# Reviewing nanobody mutations against a streptococcal IPExxxVDY family protein

The target is an IPExxxVDY family protein from Streptococcus, or possibly one domain of it.

Target sequence: MLGIELRIAINELVVIDRLLKLLDTSHQIDHSHFFYRNVDMDYSETINWKEYFSTPATGYLHLKRIFLGEYIEDAIIIISGNEDKVDFIIEFQAESLTNKEIKNIKNFILESDMSISDKDIEVFYEEY

The binder is a nanobody of 118 residues, numbered sequentially rather than by an antibody scheme.

Starting design: QVQLQESGGGLVQAGGSLRLSCAASGYSIIGYSMGWYRQAPGKEREFVAAIRVTGRTYYADSVKGRFTISRDNAKNTVYLQMNSLKPEDTAVYYCAATLGMRSNFDYWGQGTQVTVSS

This is the structural model for those sequences.
């Protein structure tokens, strides 16, 4: 699995909704789990992110496809954090990417003008 | 704050089995990725196993096929079933948790000793 982690500024949690639009998720949700105070609920565009992350919380979306400069099948988006930090994580099956391919993914996100800088983006493989 | 407490460690003969438990308190683990690490005297802490919030599991090569990580969200607990134990498995075992999906864990337990005798 390849992962892309974005650190979201606590004072700009609206960026979460903008990222979901950038990735073209709106009709691609297969199922979702948003955990809040021991309740499992579905994703909603009306989620108040500030209230959601007032206590530690995690939600995830299983998507039939997403757009990252091209369409990618069977992706997972994980949104997790607390009042101090929020991470937006994109995961999908990929073989090892070259440094150029990683840079292209980062540039797709950076060129979207979402108040996200290069230092806020990490691309990783799930290696434990 | 998530508080983690390991239990189930002890002394066991090589070839034996142990089941470690990690009970969480403070908040539900349902939205957390959970893991086990171990540290032998004089060595660096090393990864053993992880279970992500999605249910996907990961294992160090040295334990694949012998160890199984699982979670019971209703009991707010993570388990490590350790079979076919070897003296090389002797270590303090730590439970860990993170809200993120990275290998970097934010919260750690106090550890439980596992000793495998020849």
């Amino acid at each position: 699995m390849l992962g892309i982690e974005l650190r979201i500024a606590i004072n700009e949690l609206v960026v979460i909704d903008r990222l979901l639009k950038l990735l073209d998720t709106s009709h691609q949700i297969d199922h979702s789990h948003f955990f809040y105070r021991n309740v499992d609920m579905d994703y909603s565009e009306t989620i108040n992110w500030k209230e959601y992350f007032s206590t530690p919380a995690t939600g995830y979306l299983h998507l039939k496809r997403i757009f990252l400069g091209e369409y990618i099948e069977d992706a997972i988006i994980i949104i997790s954090g607390n009042e101090d930090k929020v991470d937006f994580i994109i995961e999908f099956q990929a073989e090892s990417l070259t440094n150029k391919e990683i840079k292209n993914i980062k540039n797709f996100i950076l060129e979207s003008d979402m108040s996200i800088s290069d230092k806020d983006i990490e691309v990783f493989y799930e290696e434990y | 704050q998530v508080q983690l407490q390991e239990s189930g460690g002890g002394l066991v003969q090589a070839g034996g089995s142990l089941r470690l438990s990690c009970a969480a308190s403070g908040y539900s683990i349902i939205g957390y990725s959970m893991g086990w690490y171990r540290q032998a005297p004089g060595k660096e802490r090393e990864f053993v196993a992880a279970i992500r919030v999605t249910g996907r599991t990961y294992y160090a090569d040295s334990v694949k096929g012998r160890f199984t990580i699982s979670r019971d969200n209703a009991k707010n607990t993570v388990y490590l079933q350790m079979n076919s134990l070897k003296p090389e498995d002797t270590a303090v075992y730590y439970c860990a948790a993170t809200l993120g999906m990275r290998s970097n864990f934010d919260y750690w337990g106090q550890g439980t000793q596992v000793t495998v005798s020849s």

The target's site lies mainly on strands, which carry hydrophobic side chains (Phe35, Tyr60, Ile76, Ile78, Ile89), polar Thr58 and acidic Glu5, Glu91 and Glu122. Loops add Pro56 and the tail from Glu126 to Tyr128.

Every structure and binding effect described here is computed, not measured. Each design is built on and compared with the baseline, the best design so far.

## Valine in place of Tyr58

The binder's Tyr58, in CDR2, hydrogen-bonds to the target's Glu126 and rests against Glu126 and Tyr128. Grafting valine onto the baseline leaves its predicted grip about the same, and the tyrosine stays.

Valine still touches Tyr128 but not Glu126. A few other contacts drop out, including the salt bridge from binder Arg52 to target Glu91. The tyrosine's hydrogen bond therefore seems dispensable.

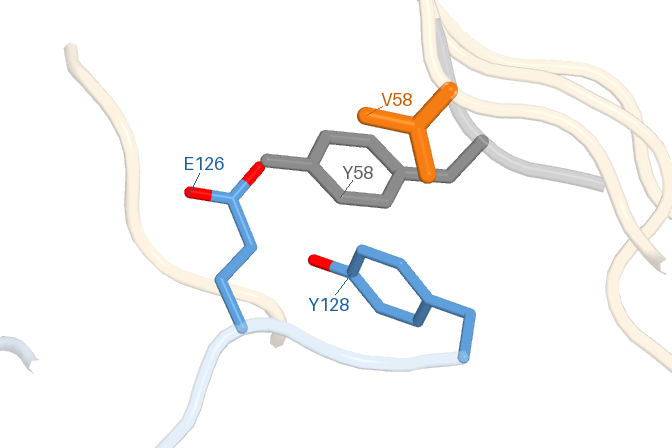
Valine in place of Tyr58 near the target's Glu126 and Tyr128, with the old side chain gray, the new one orange and target residues blue. Dashes in these pictures mark polar contacts in a single prediction; the text follows the consensus of the predictions, so the two can differ.

## Threonine in place of Arg52, serine in place of Leu99, lysine in place of Arg102

In CDR2, Arg52 forms salt bridges with the target's Glu91 and Glu126. In CDR3, Leu99 lies against target Pro56 and Gly81, its backbone bonded to Ser80, while Arg102 pairs with target Glu5 and Glu122. These mutations probably leave the binder holding on far less tightly, and they are dropped.

The complex cannot be modelled reliably. Losing a positive charge and a hydrophobic side chain could both matter, but their effects cannot be separated.

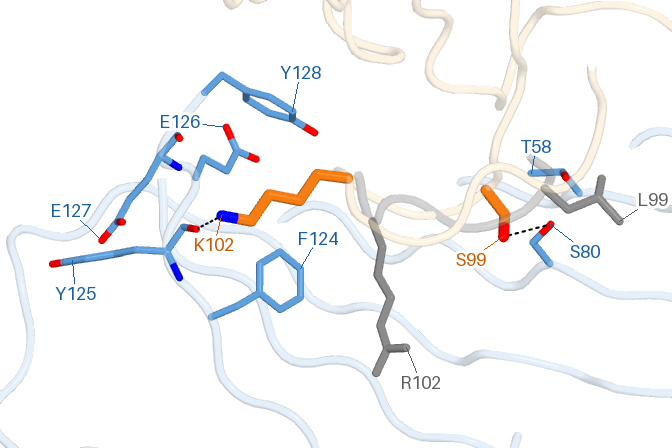
Lysine in place of Arg102 and serine in place of Leu99, with target residues including Thr58, Ser80, Phe124 and Glu126.

## Leucine in place of Ile30

Ile30, in CDR1, sits against the target's Phe35. Leucine improves predicted affinity, and this design becomes the baseline.

Leu30 keeps Phe35 and also reaches target Asn38, perhaps because it branches farther from the backbone. That appears to outweigh losing binder Tyr27's contact with target Pro56 and binder Leu99's backbone bond to target Ser80.

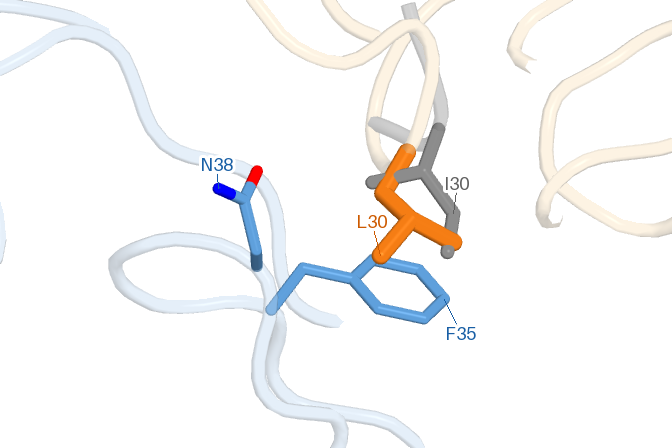
Leucine in place of Ile30 beside the target's Phe35 and Asn38.

## Serine in place of Thr54

Thr54, in CDR2, leans on the target's Tyr60. With serine there, the binder is expected to bind far worse, so threonine remains.

No dependable binding mode emerges. Serine keeps the hydroxyl and lacks only a methyl group, which suggests that the methyl helps by covering the aromatic ring or steadying the loop.

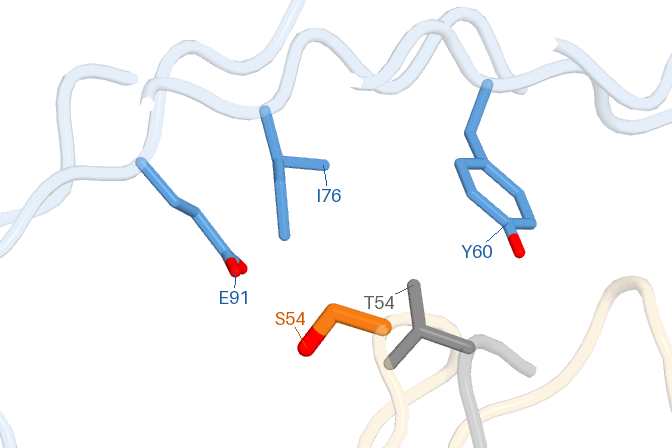
Serine in place of Thr54, with the target's Tyr60, Ile76 and Glu91.

## Serine in place of Gly31, Tyr58 and Arg102

In CDR1, Gly31 bonds through its backbone to the target's Thr58. Binder Tyr58 contacts the target's tail, and Arg102 pairs with target Glu5 and Glu122. With all three serines, the binder likely ranks far below the baseline, which stands.

The model gives no trustworthy placement. Removing arginine's charge beside the glutamates is a plausible cause, although no mutation is tested alone.

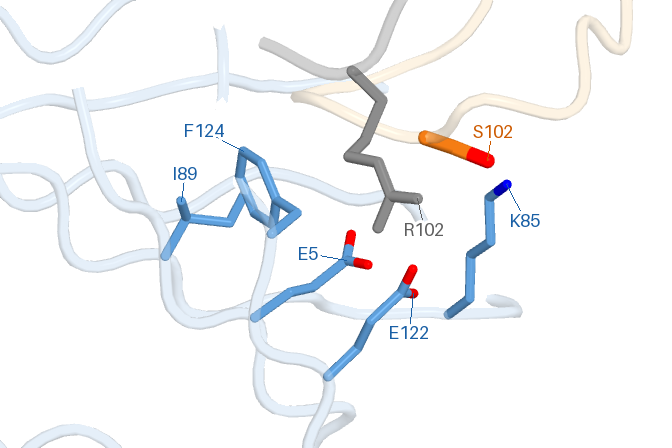
Serine in place of Arg102, with target residues including Glu5, Glu122 and Phe124.

## Asparagine in place of Ser103

Ser103, in CDR3, touches the target's Tyr128. Here asparagine keeps predicted binding roughly steady and is not adopted.

It retains Tyr128 and adds a hydrogen bond to the backbone of target Glu127. A bond at a chain end may gain little, since water can satisfy the same groups.

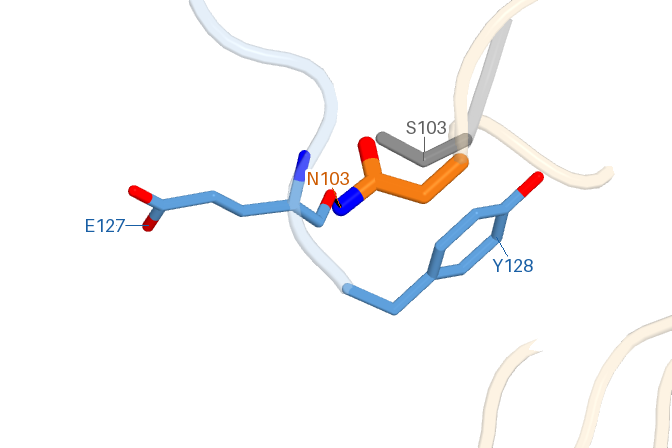
Asparagine in place of Ser103 beside the target's Glu127 and Tyr128.

## Tyrosine in place of Val53 and Leu99, histidine in place of Arg102

Val53, in CDR2, nestles against the target's Phe35, Thr58 and Tyr60. Leu99 covers target Pro56 and Gly81, and Arg102 holds its salt bridges. Adding these mutations to the baseline greatly loosens its predicted grip, and none is kept.

The binder's position becomes uncertain. The tyrosines may crowd the interface, and histidine, shorter and mostly neutral, may be a poor substitute for arginine.

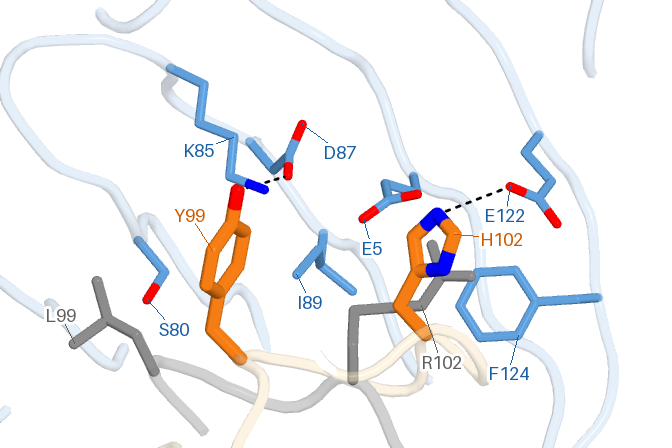
Tyrosine in place of Leu99 and histidine in place of Arg102, with target residues including Glu5, Ser80, Ile89 and Glu122.

## Isoleucine in place of Val53

Val53 again starts against the target's Phe35, Thr58 and Tyr60. Isoleucine probably leaves the binder attached less tightly, so valine stays.

Ile53 keeps Tyr60 but trades the others for target Ile78. Binder Tyr27 regains target Pro56, while binder Gly31 loses its backbone bond to target Thr58. Even one extra carbon seems enough to shift the loops on the strands.

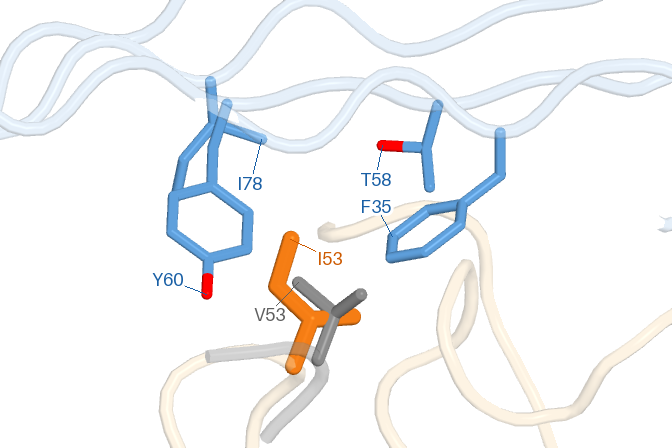
Isoleucine in place of Val53 among the target's Phe35, Thr58, Tyr60 and Ile78.

## Asparagine in place of Met101

Met101, in CDR3, rests on the target's Ile78. Asparagine raises computed affinity and joins Leu30 in the new baseline.

Asn101 preserves the Ile78 contact and hydrogen-bonds to target Glu91. Where hydrophobic surface borders a carboxylate, a compact amide can plausibly serve both, whereas methionine offers the acid no donor.

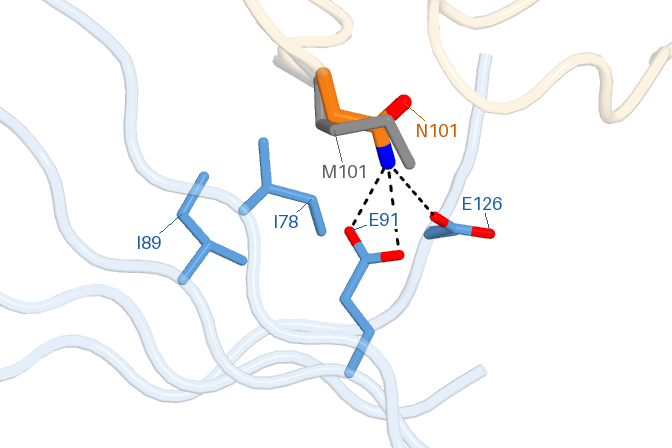
Asparagine in place of Met101, with the target's Ile78, Ile89, Glu91 and Glu126.

## Phenylalanine in place of Asn101

Asn101 links the target's Ile78 and Glu91. With phenylalanine in its place, the binder is predicted to bind worse, and asparagine is retained.

The ring lies against target Glu5 and Ile89 instead, and binder Val53 picks up target Phe35. These contacts apparently cannot repay the loss of Ile78 and the hydrogen bond, supporting a need for polarity here.

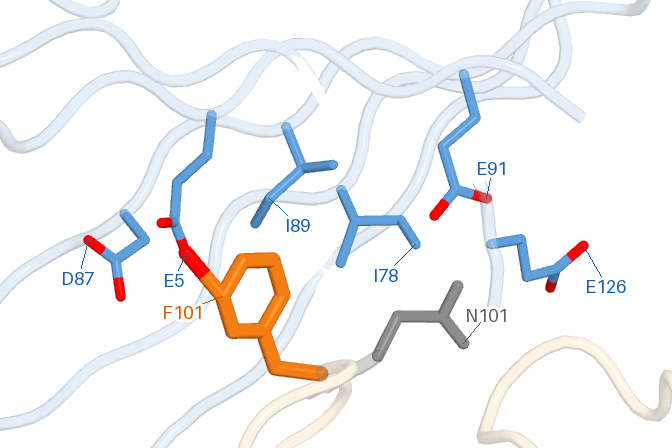
Phenylalanine in place of Asn101, with target residues including Glu5, Ile78, Ile89 and Glu91.

## Arginine in place of Tyr27, phenylalanine in place of Tyr58, leucine in place of Asn101

Tyr27, in CDR1, now meets the target's Pro56. Binder Tyr58 touches target Tyr128, and Asn101 contacts target Ile78 and Glu91. This combination likely ranks well below the baseline and is set aside.

No reliable complex is obtained. Leucine cannot hydrogen-bond to Glu91, which fits the earlier results at position 101, but the other mutations may contribute.

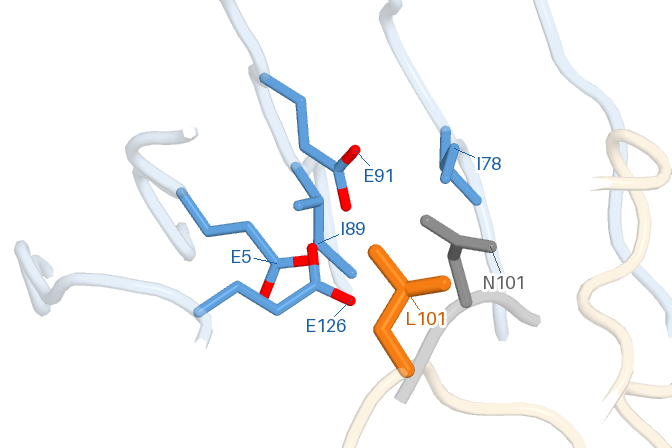
Leucine in place of Asn101, with target residues including Ile78, Ile89 and Glu91.

## Glycine in place of Tyr32

Tyr32, in CDR1, only grazes the target's Pro56. Here glycine sharply lowers predicted binding, and the baseline is unchanged.

The model finds no convincing orientation, and so slight a contact does not explain that. The ring may support the binder's own loops, or glycine may make CDR1 too flexible.

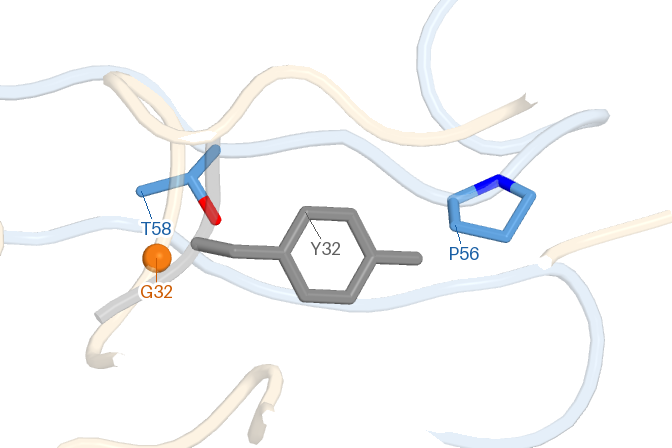
Glycine in place of Tyr32 near the target's Pro56 and Thr58.

## Isoleucine in place of Leu30, serine in place of Gly31 and Arg56

Leu30 touches the target's Phe35 and Asn38, Gly31 bonds to target Thr58, and Arg56, in CDR2, lies against target Met1. Grafting these mutations onto the baseline improves its predicted grip, and all three are carried forward.

The restored Ile30 touches only Phe35, and Ser56 makes no lasting contact. Ser31 keeps the backbone bond, fits against target Ala57 and Thr58, and adds a side-chain hydrogen bond to the Thr58 backbone. Elsewhere, binder Arg102 gains target Phe124, and binder Ser103 bonds to the backbone of target Glu127.

Ser31 is an appealing explanation, but it is never tested alone and also appears in the poorly ranked three-serine design. The credit belongs to the combination.

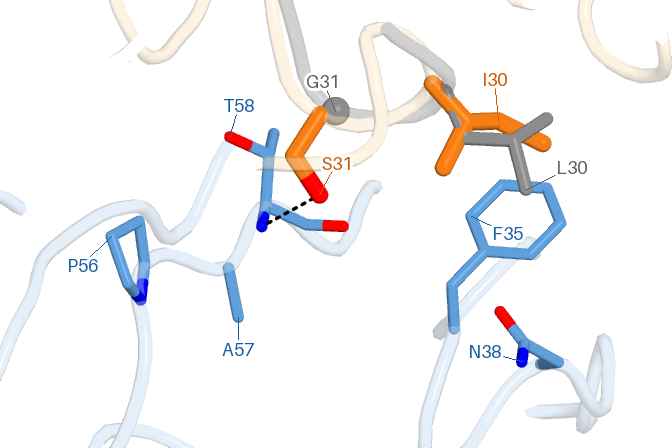
Serine in place of Gly31 and isoleucine in place of Leu30, with target residues including Phe35, Asn38, Ala57 and Thr58.

## Threonine in place of Ser31

Ser31 fits against the target's Ala57 and Thr58 and hydrogen-bonds to the latter. Threonine probably leaves the binder gripping less tightly, so serine remains.

Thr31 keeps Ala57 and the hydrogen bonds, even adding one to the Thr58 side chain, but no longer packs against that residue. Its methyl group may spoil a close fit that the added bond cannot compensate for.

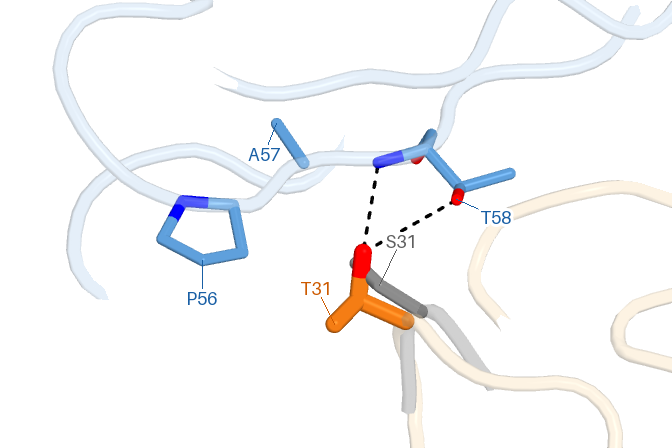
Threonine in place of Ser31 beside the target's Pro56, Ala57 and Thr58.

## Asparagine in place of Tyr27, aspartate in place of Ser31, proline in place of Val53

Tyr27 rests on the target's Pro56, Ser31 engages target Ala57 and Thr58, and Val53 also touches Thr58. Together these mutations greatly weaken predicted affinity and are discarded.

The binder cannot be placed with confidence. Asparagine removes an aromatic ring, charged aspartate lacks serine's donor hydroxyl, and proline constrains CDR2, so any of them could be responsible.

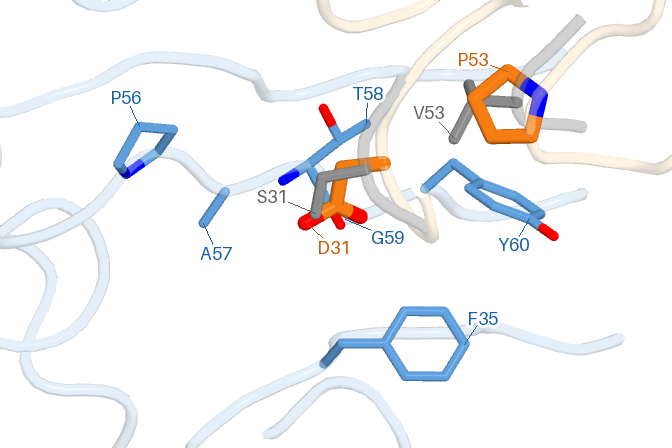
Aspartate in place of Ser31 and proline in place of Val53, overlaid on the earlier design's pose, with target residues including Phe35, Ala57, Thr58 and Tyr60.

## The resulting design and what the target wants

The best design has serine in place of Gly31 and Arg56, and asparagine in place of Met101. It is predicted to bind far better than the start, with moderate confidence in the modelled interface.

Final sequence: QVQLQESGGGLVQAGGSLRLSCAASGYSIISYSMGWYRQAPGKEREFVAAIRVTGSTYYADSVKGRFTISRDNAKNTVYLQMNSLKPEDTAVYYCAATLGNRSNFDYWGQGTQVTVSS

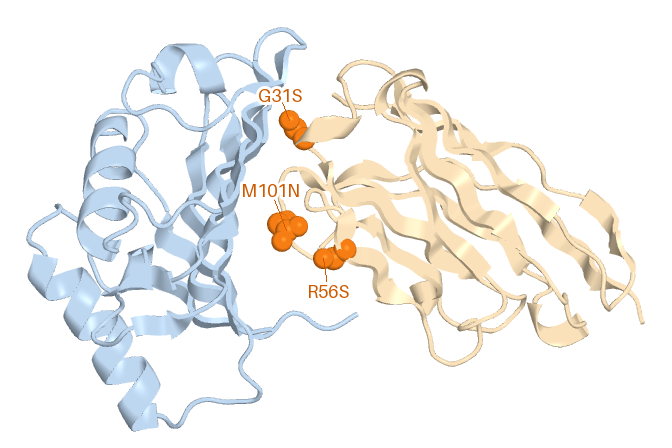
The final complex, with the target pale blue, the binder pale orange and side chains that differ from the start as orange spheres.

Around the target's Thr58 and Tyr60, the predictions favor small, closely fitting binder residues: serine over threonine at 31, valine over isoleucine at 53, and threonine over serine at 54. Position 30 suits leucine or isoleucine against target Phe35. Position 101 does best with a compact polar side chain that touches target Ile78 and donates a hydrogen bond to Glu91.

The target's glutamates pair with binder Arg52 and Arg102, and its Pro56 meets binder Tyr27 and Leu99. All four look worth keeping, though they are only ever mutated in combinations. Target Tyr128 gathers binder Phe47, Ala50, Tyr58, Ser103 and Phe105, with some latitude at 58 and 103.

The predictions argue against extra bulk at 31 and 53, hydrophobic side chains at 101, glycine at 32, and assuming that an added hydrogen bond is always a gain.